# Designing a helical minibinder for an HNH domain-containing protein

This site on an HNH domain-containing protein from Acidobacteriota mixes aromatic and aliphatic side chains with lysines, glutamates and exposed backbone. A binder has to cover the greasy surface while accommodating polar groups that would otherwise face water. All structures and binding effects here come from computation, not measurement.

Target sequence: MPYKDAETQKAYLRAYDREYYKKNRERLLEKQKEKNKRYLEKVGAWLNELKKGLSCSRCSESHPATLQFHHRDPNEKEFSVSMFRRGKYSKERILAEIAKCEVICANCHAKEHWGYLYE

Starting binder, 63 residues with two helices at the interface: QDDDDDEEMDKFMDKTLKEFYKELRKRAEAGGGISPAENQEILAAVAERFLKMLKEEEEKNSQ

Backbone model:
């Protein structure tokens, strides 16, 4: 059998190192993913706390589960407020978007959308 | 770094919530209740107040 040389041994060790670092990268990405998830849960909780102090601007509905941030003027909309639960945004962007919104319940939002499309 | 951003965001969320509910209580005491339209205007006013404050801090830090 031919004897292994130093270059063949180096190639083997480099392949081993690449696989080791690939595993480490996957673990670190999972930790960052979990950290980001917890951050977004805090933002979601904050939005829910704001909604607890509000009620639908169109009817008597007040349960936070039904309430949605709705842009008063759709031409001023840059982001839906629900996107802040799913991605990181600056404090300025979050405040700017909330300032453009009123809160309405899901039923009133659906009725408005129907009126826009068919009436 | 990331920990500093999380702490700053926690303070921001706490401060905005406290101010929002402070204004709600203030108006409820003054007028014997808050209509749905009034609490929406309070939210917008608090958001705009904090937005102005953040812009002023940014300008101050850049001088």
């Amino acid at each position: 059998m031919p004897y292994k040389d130093a270059e063949t041994q180096k190639a083997y060790l480099r392949a081993y190192d690449r696989e080791y670092y690939k595993k480490n990268r996957e673990r670190l990405l999972e930790k960052q993913k979990e950290k980001n998830k917890r951050y977004l849960e805090k933002v979601g909780a904050w939005l829910n706390e704001l909604k607890k102090g509000l009620s639908c601007s169109r009817c008597s509905e007040s349960h936070p589960a039904t309430l949605q941030f709705h842009h008063r003027d759709p031409n001023e909309k840059e982001f839906s407020v629900s996107m802040f639960r799913r991605g990181k945004y600056s404090k300025e962007r979050i405040l700017a978007e909330i300032a453009k919104c009123e809160v309405i319940c899901a039923n009133c939002h659906a009725k408005e959308h129907w009126g826009y499309l068919y009436e | 770094q990331d920990d500093d951003d999380d702490e700053e965001m926690d303070k921001f969320m706490d401060k905005t919530l406290k101010e929002f509910y402070k204004e709600l209580r203030k108006r409820a005491e003054a007028g014997g209740g808050i209509s749905p339209a009034e609490n929406q205007e309070i939210l917008a006013a608090v958001a705009e107040r904090f937005l102005k404050m953040l812009k002023e801090e940014e300008e101050k830090n850049s001088q």

Replaced residues always belong to the binder, and their partners are marked as the target's.

## 1. Met13 to Glu, Leu24 to Ser, Gln40 to Ile, Ala44 to Met

Met13 lies against target Lys42, Val43 and Trp46, and Leu24 against target Gly53. Gln40 hydrogen-bonds to the target's Val103 backbone, while Ala44 grazes target Arg72 and Ala99.

The mutant scores far below the starting design and cannot be placed reliably. Putting charge against the target's tryptophan and losing a backbone hydrogen bond are both plausible causes.

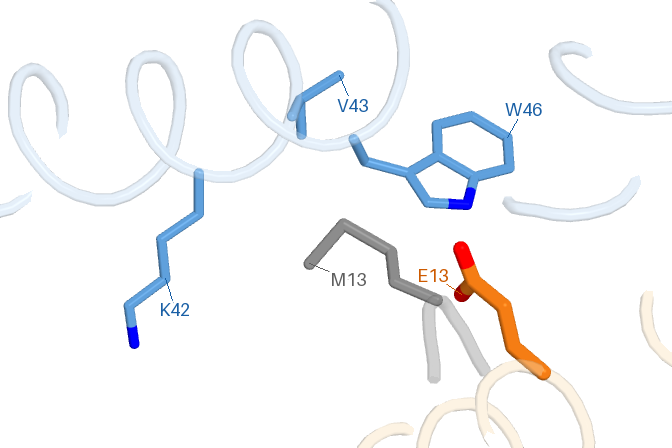
Met13 to Glu, overlaid on the earlier pose, with the old side chain gray, the new one orange, and target Lys42, Val43 and Trp46 blue. Dashes in these pictures mark polar contacts in a single prediction; only those that persist from model to model count as bonds in the text.

## 2. Leu17 to Ile, Asn39 to Thr

Leu17 touches target Trp46, Glu49 and Leu50. Asn39 hydrogen-bonds to the target's Gly53 backbone and meets its Leu54.

Predicted affinity increases, making this the best design so far, and both replacements carry forward. Ile17 keeps the same partners, while Thr39 loses the hydrogen bond and only brushes the target. These contacts do not explain the gain.

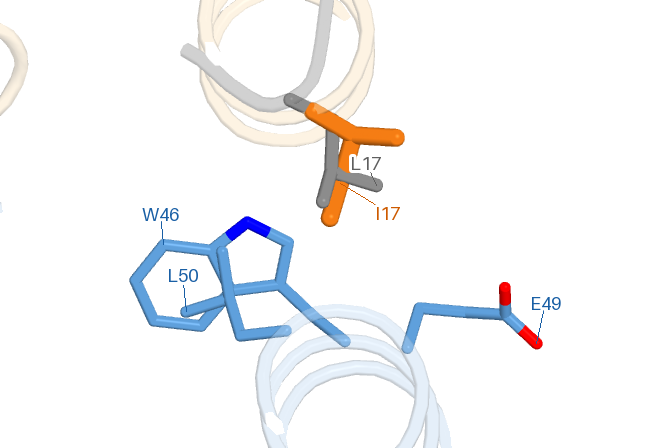
Leu17 to Ile beside target Trp46, Glu49 and Leu50.

## 3. Met9 to Trp, Leu54 to Asp

Met9 rests on target Tyr39 and Lys91, and binder Leu54 on target Lys91 and Glu92.

Predicted affinity is about unchanged, and neither replacement is kept. Trp9 additionally reaches target Trp46 and Ile94, while Asp54 brings negative charge near target Glu92. Extra packing and repulsion may cancel, or both may matter little.

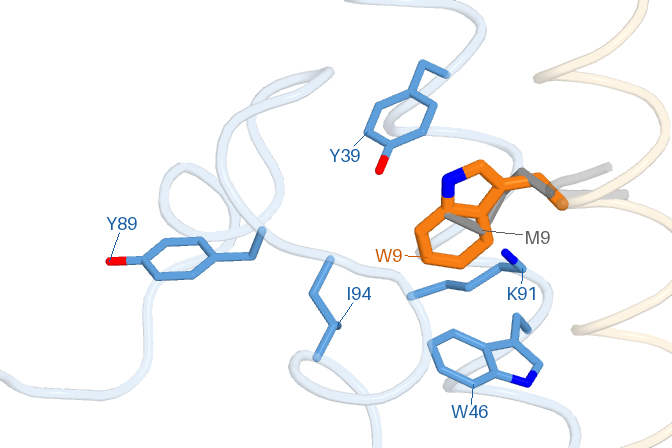
Met9 to Trp among target Tyr39, Trp46, Lys91 and Ile94.

## 4. Met9 to Trp, Phe12 to Glu, Leu43 to Ile, Leu54 to Phe

Phe12 sits against target Trp46, Lys91 and Leu95, and Leu43 against target Leu50, Leu54 and Ile98. Binder Met9 and Leu54 both touch target Lys91.

This mutant is predicted to bind far more weakly than the best design so far, with no dependable pose. Since Trp9 is tolerated in mutant 3, suspicion falls elsewhere, especially on trading the Phe12 ring for a carboxylate.

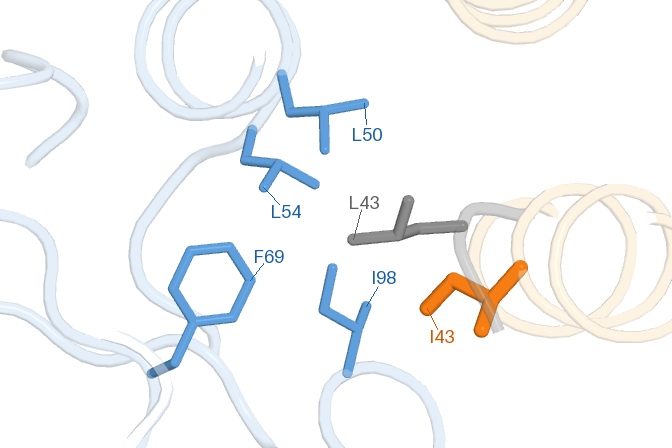
Leu43 to Ile, overlaid on the earlier pose, near target Leu50, Leu54, Phe69 and Ile98.

## 5. Leu43 to Tyr, Glu48 to Ala

On the second helix, Leu43 covers target Leu50, Leu54 and Ile98, while Glu48 just reaches target Ala99.

The pair is expected to reduce affinity sharply. Tyr43 meets target Leu54, Phe69 and Ile98 and hydrogen-bonds to that isoleucine's backbone. Ala48 makes no lasting contact, and binder Leu51 loses target Glu92. The larger ring may shift the helix at a cost the new bond cannot repay.

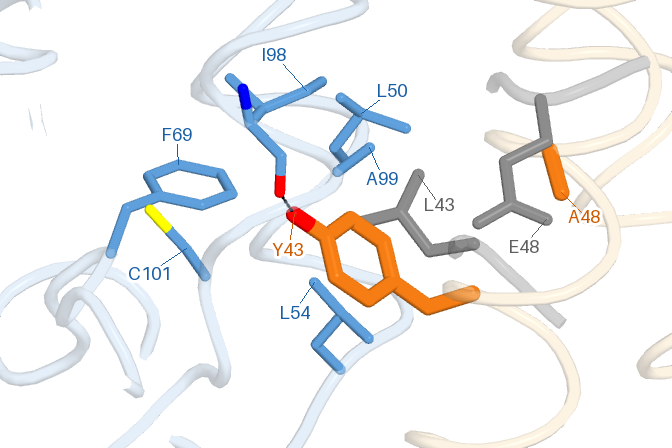
Leu43 to Tyr and Glu48 to Ala near target Leu54, Phe69, Ile98 and Ala99.

## 6. Asp2 to Thr, Phe20 to Tyr

Asp2, in the N-terminal tail, skims target Gln32 and Lys35. Phe20, on the first helix, covers target Leu50, Gly53 and Leu54.

Predicted affinity decreases steeply, and the binder's placement becomes uncertain. With Asp2 so peripheral, the likelier cause is the tyrosine hydroxyl, which would need room and a polar partner in a largely nonpolar patch.

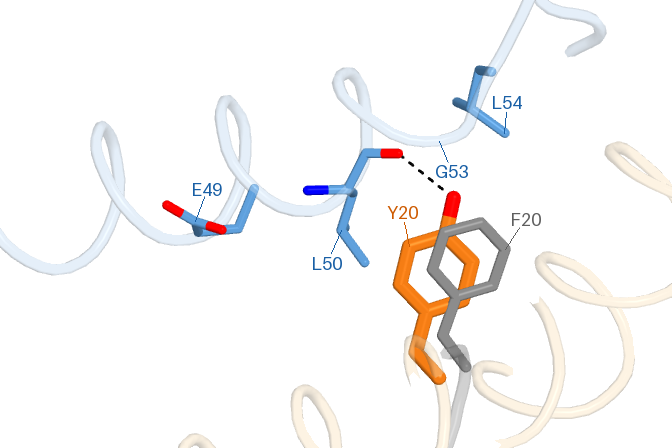
Phe20 to Tyr beside target Glu49, Leu50, Gly53 and Leu54.

## 7. Asp3 to His, Thr16 to Arg

Asp3 in the tail forms a salt bridge with target Lys35, and Thr16 on the first helix hydrogen-bonds to target Trp46.

The mutant scores far below the best design so far. No trustworthy complex emerges, but a long, charged arginine probably fits poorly where the small threonine sits.

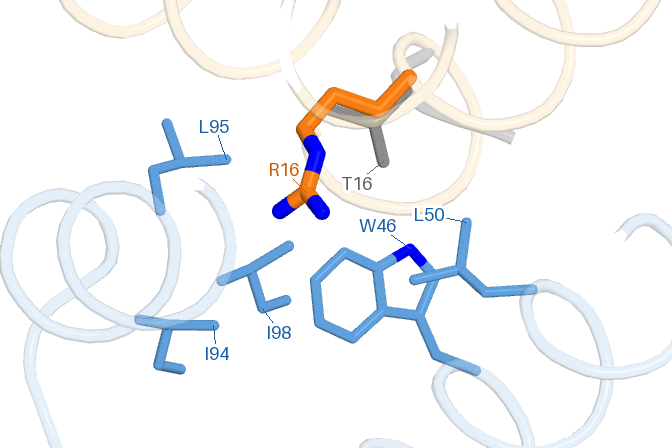
Thr16 to Arg, overlaid on the earlier pose, among target Trp46, Leu50, Ile94, Leu95 and Ile98.

## 8. Asp6 to Asn, Asp10 to Gly, Leu24 to Ser, Leu51 to Phe

Asp6 and Asp10 pair with target Lys88 and Lys42, respectively. Leu24 touches target Gly53, and Leu51 touches target Glu92, Leu95 and Ala96.

Together the replacements are predicted to diminish binding greatly, leaving the pose unresolved. Lost salt bridges, a helix loosened by glycine and altered packing could all contribute.

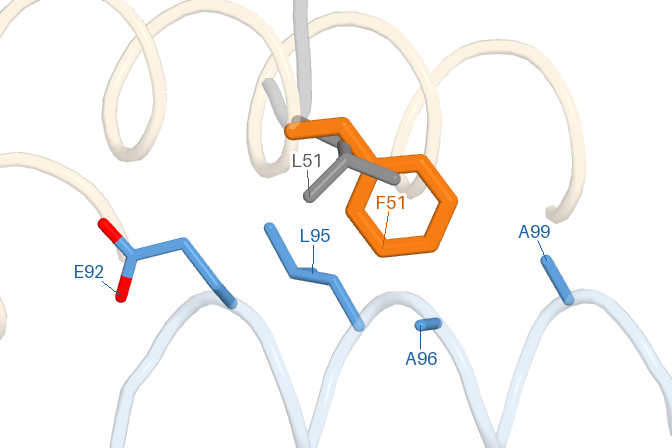
Leu51 to Phe, overlaid on the earlier pose, beside target Glu92, Leu95, Ala96 and Ala99.

## 9. Tyr21 to Phe, Pro36 to Leu

Tyr21 hydrogen-bonds to the target backbone at Glu49 and Gly53. Pro36, early in the second helix, rests on target Ser55.

Much weaker binding is predicted, without a credible pose. Phenylalanine lacks the hydroxyl for those bonds, which may explain the loss, although proline may also help start its helix.

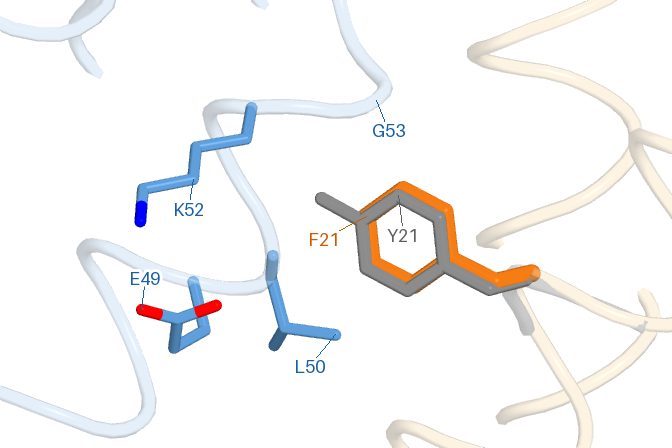
Tyr21 to Phe near target Glu49, Leu50, Lys52 and Gly53.

## 10. Asp3 to Glu, Phe20 to Trp, Leu43 to Arg, Glu48 to Arg

Phe20 and Leu43 share target Leu50 and Leu54 as partners. Asp3 pairs with target Lys35, and Glu48 grazes target Ala99.

Predicted affinity decreases drastically, and new contacts cannot be assigned. Adding both bulk and charge over the target's leucines seems the most likely problem.

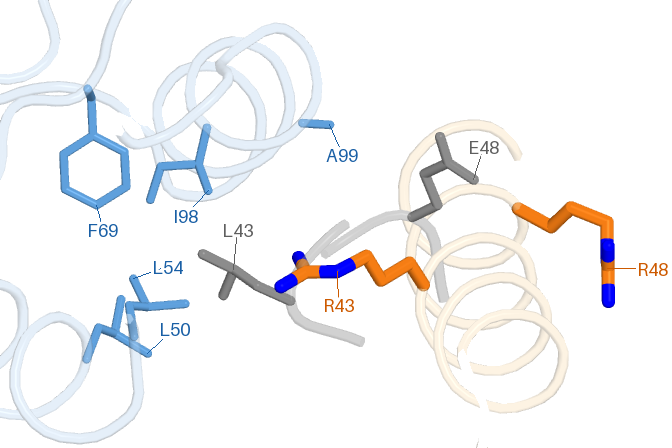
Leu43 to Arg and Glu48 to Arg, overlaid on the earlier pose, near target Leu50, Leu54, Ile98 and Ala99.

## 11. Glu8 to Ser, Ile17 to Leu, Leu54 to Ile, Glu58 to Arg

Glu8 forms a salt bridge with target Lys91, and Ile17 touches target Trp46, Glu49 and Leu50. Binder Leu54 meets target Lys91 and Glu92, and Glu58 lies close to that same glutamate.

The mutant is predicted to bind more tightly and becomes the best design so far, with all four replacements retained. Arg58 forms a salt bridge with target Glu92. Ser8 hydrogen-bonds to target Lys91, Ile54 leans on that lysine, and the restored Leu17 keeps its position's partners. Turning repulsion into attraction at position 58 is a plausible reason, though no mutant isolates it.

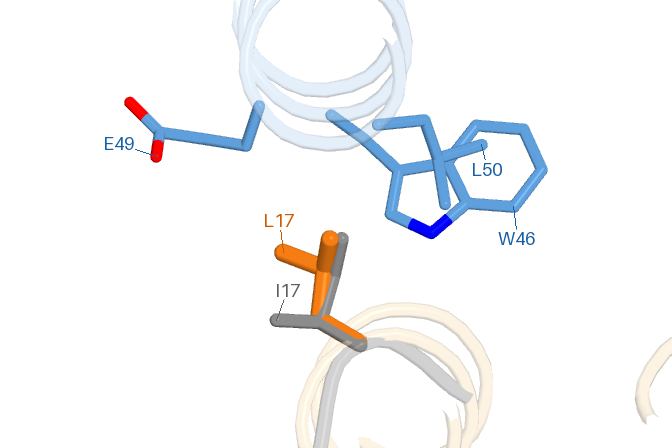
Ile17 to Leu against target Trp46, Glu49 and Leu50.

## 12. Leu17 to Met, Leu43 to Gln

Leu17 lies on target Trp46, Glu49 and Leu50, while Leu43 now touches target Leu54 and Ile98.

The combination scores far below the best design so far and yields no reliable pose. Burying glutamine's polar amide is probably costly, and methionine's flexibility may add to the penalty.

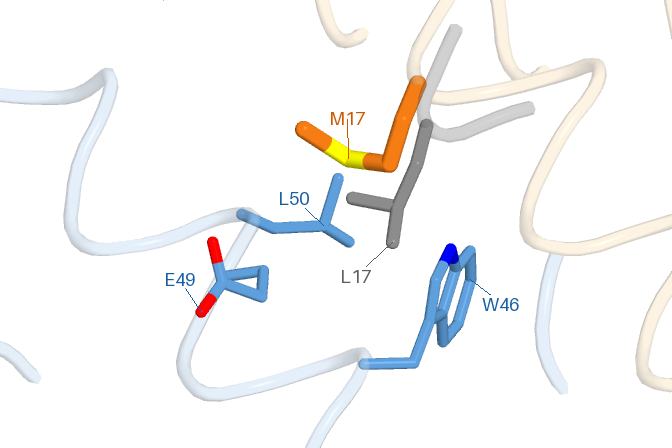
Leu17 to Met near target Trp46, Glu49 and Leu50.

## 13. Phe12 to Met, Gln40 to Asn

Phe12 contacts target Trp46, Lys91 and Leu95. Gln40 hydrogen-bonds to the target backbone at Ser55 and Val103.

These replacements are expected to reduce affinity severely. Met12 finds no stable partner, and Asn40 touches target Val103 but makes neither hydrogen bond. Contacts along the first helix also rearrange. This suggests that methionine cannot stand in for the ring and that asparagine is too short.

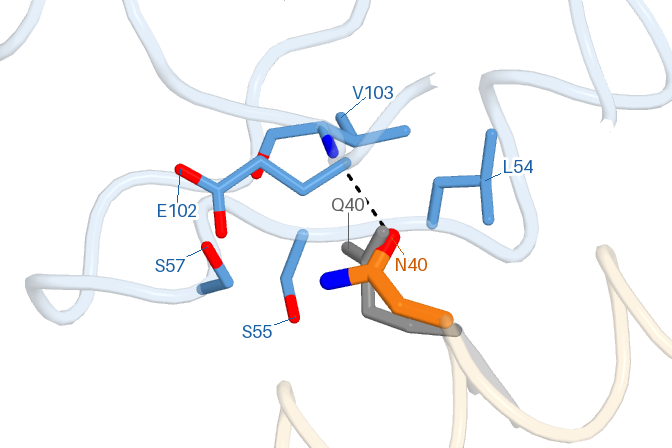
Gln40 to Asn beside target Ser55, Ser57, Glu102 and Val103.

## 14. Phe12 to Asp, Met13 to Ile, Leu17 to Lys, Glu48 to Ser

Phe12, Met13 and Leu17 surround target Trp46, while Glu48 makes only glancing contact with target Ala99.

Binding is predicted to diminish greatly, and the complex is poorly defined. Two new charges probably disrupt the nonpolar cover around the tryptophan.

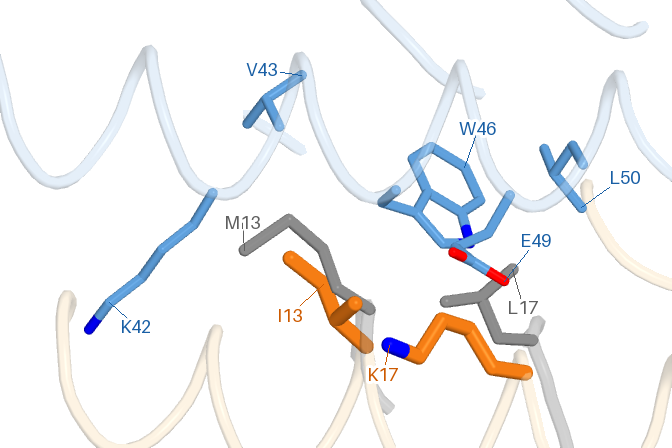
Met13 to Ile and Leu17 to Lys near target Lys42, Val43, Trp46, Glu49 and Leu50.

## 15. Leu24 to Trp, Gln40 to Ile, Ala47 to Ser, Leu51 to Ala

Leu24 touches target Gly53, and Gln40 bonds to the target's Ser55 and Val103 backbone. Ala47 brushes target Leu95 and Ala99, while Leu51 covers target Glu92, Leu95 and Ala96.

The mutant is predicted to bind much more weakly, with uncertain placement. Isoleucine cannot make glutamine's side-chain hydrogen bonds and alanine offers little packing, so either may contribute, as may the bulky tryptophan.

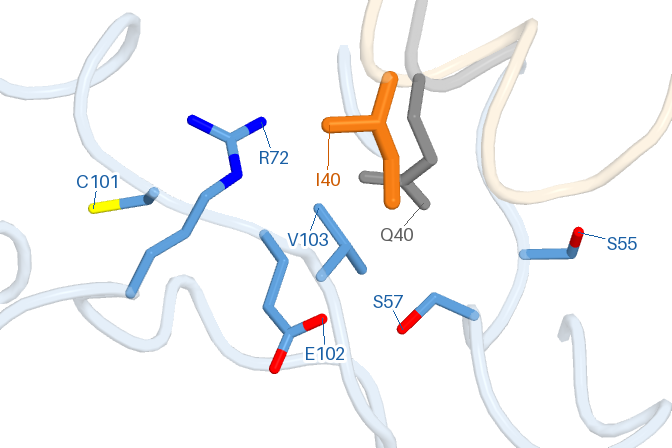
Gln40 to Ile among target Ser55, Ser57, Arg72, Glu102 and Val103.

## 16. Asp6 to Glu, Leu24 to Ile, Gln40 to Glu, Ala47 to Ser

Asp6 pairs with target Lys35 and Lys88, and Gln40 bonds to the target backbone. Leu24 meets target Gly53, and Ala47 skims target Leu95 and Ala99.

Predicted affinity decreases sharply. Glu6 switches to target Lys42, while Ile24 and Ser47 change their contacts little. Glu40 gains a salt bridge with target Arg72 but loses the backbone bonds and sits near target Glu102. Its carboxylate cannot donate hydrogen bonds, which may matter more than the added ion pair.

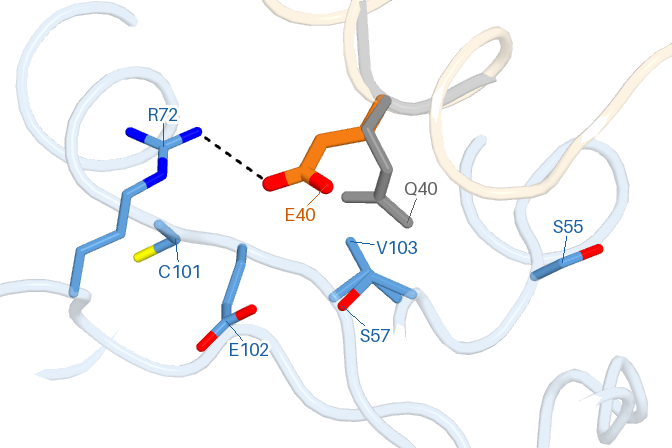
Gln40 to Glu near target Ser55, Arg72, Glu102 and Val103.

## The final design

Mutant 11 is the overall best and scores far above the start, with a confidently modelled interface. It carries Glu8 to Ser, Asn39 to Thr, Leu54 to Ile and Glu58 to Arg, with position 17 back at leucine.

Final sequence: QDDDDDESMDKFMDKTLKEFYKELRKRAEAGGGISPAETQEILAAVAERFLKMIKEEREKNSQ

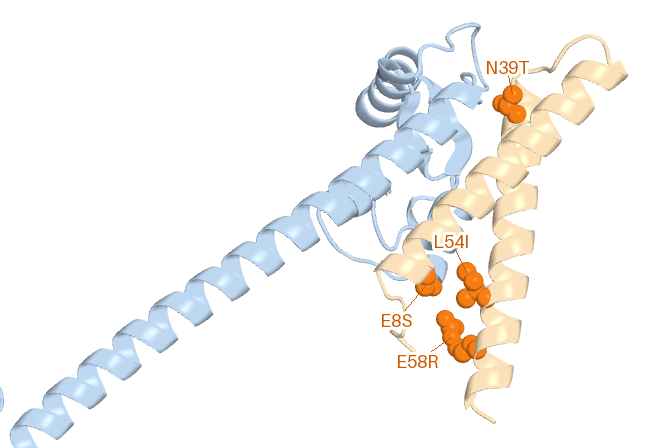
The final complex, with the target pale blue, the binder pale orange, and side chains that differ from the start as orange spheres.

## What this target wants

Every mutant combines replacements, so preferences at single positions are inferences. The predictions favor a closely fitted nonpolar core: aromatic Phe12 with Met13 and leucine or isoleucine at 17 around target Trp46, Phe20 and Leu43 over target Leu54, and Leu51 on target Leu95.

They also favor neutral hydrogen-bonding groups with suitable reach: Thr16 for target Trp46, and the Tyr21 hydroxyl and Gln40 amide for the target backbone. At the rim, the favored design places Asp6 and Asp10 near target lysines and Arg58 opposite target Glu92. Binder positions 8, 9, 39 and 54 appear to allow variation.

The predictions argue against adding charged or polar groups to the core, enlarging binder residues 16, 20 or 43, and giving up the backbone hydrogen bonds made from positions 21 and 40.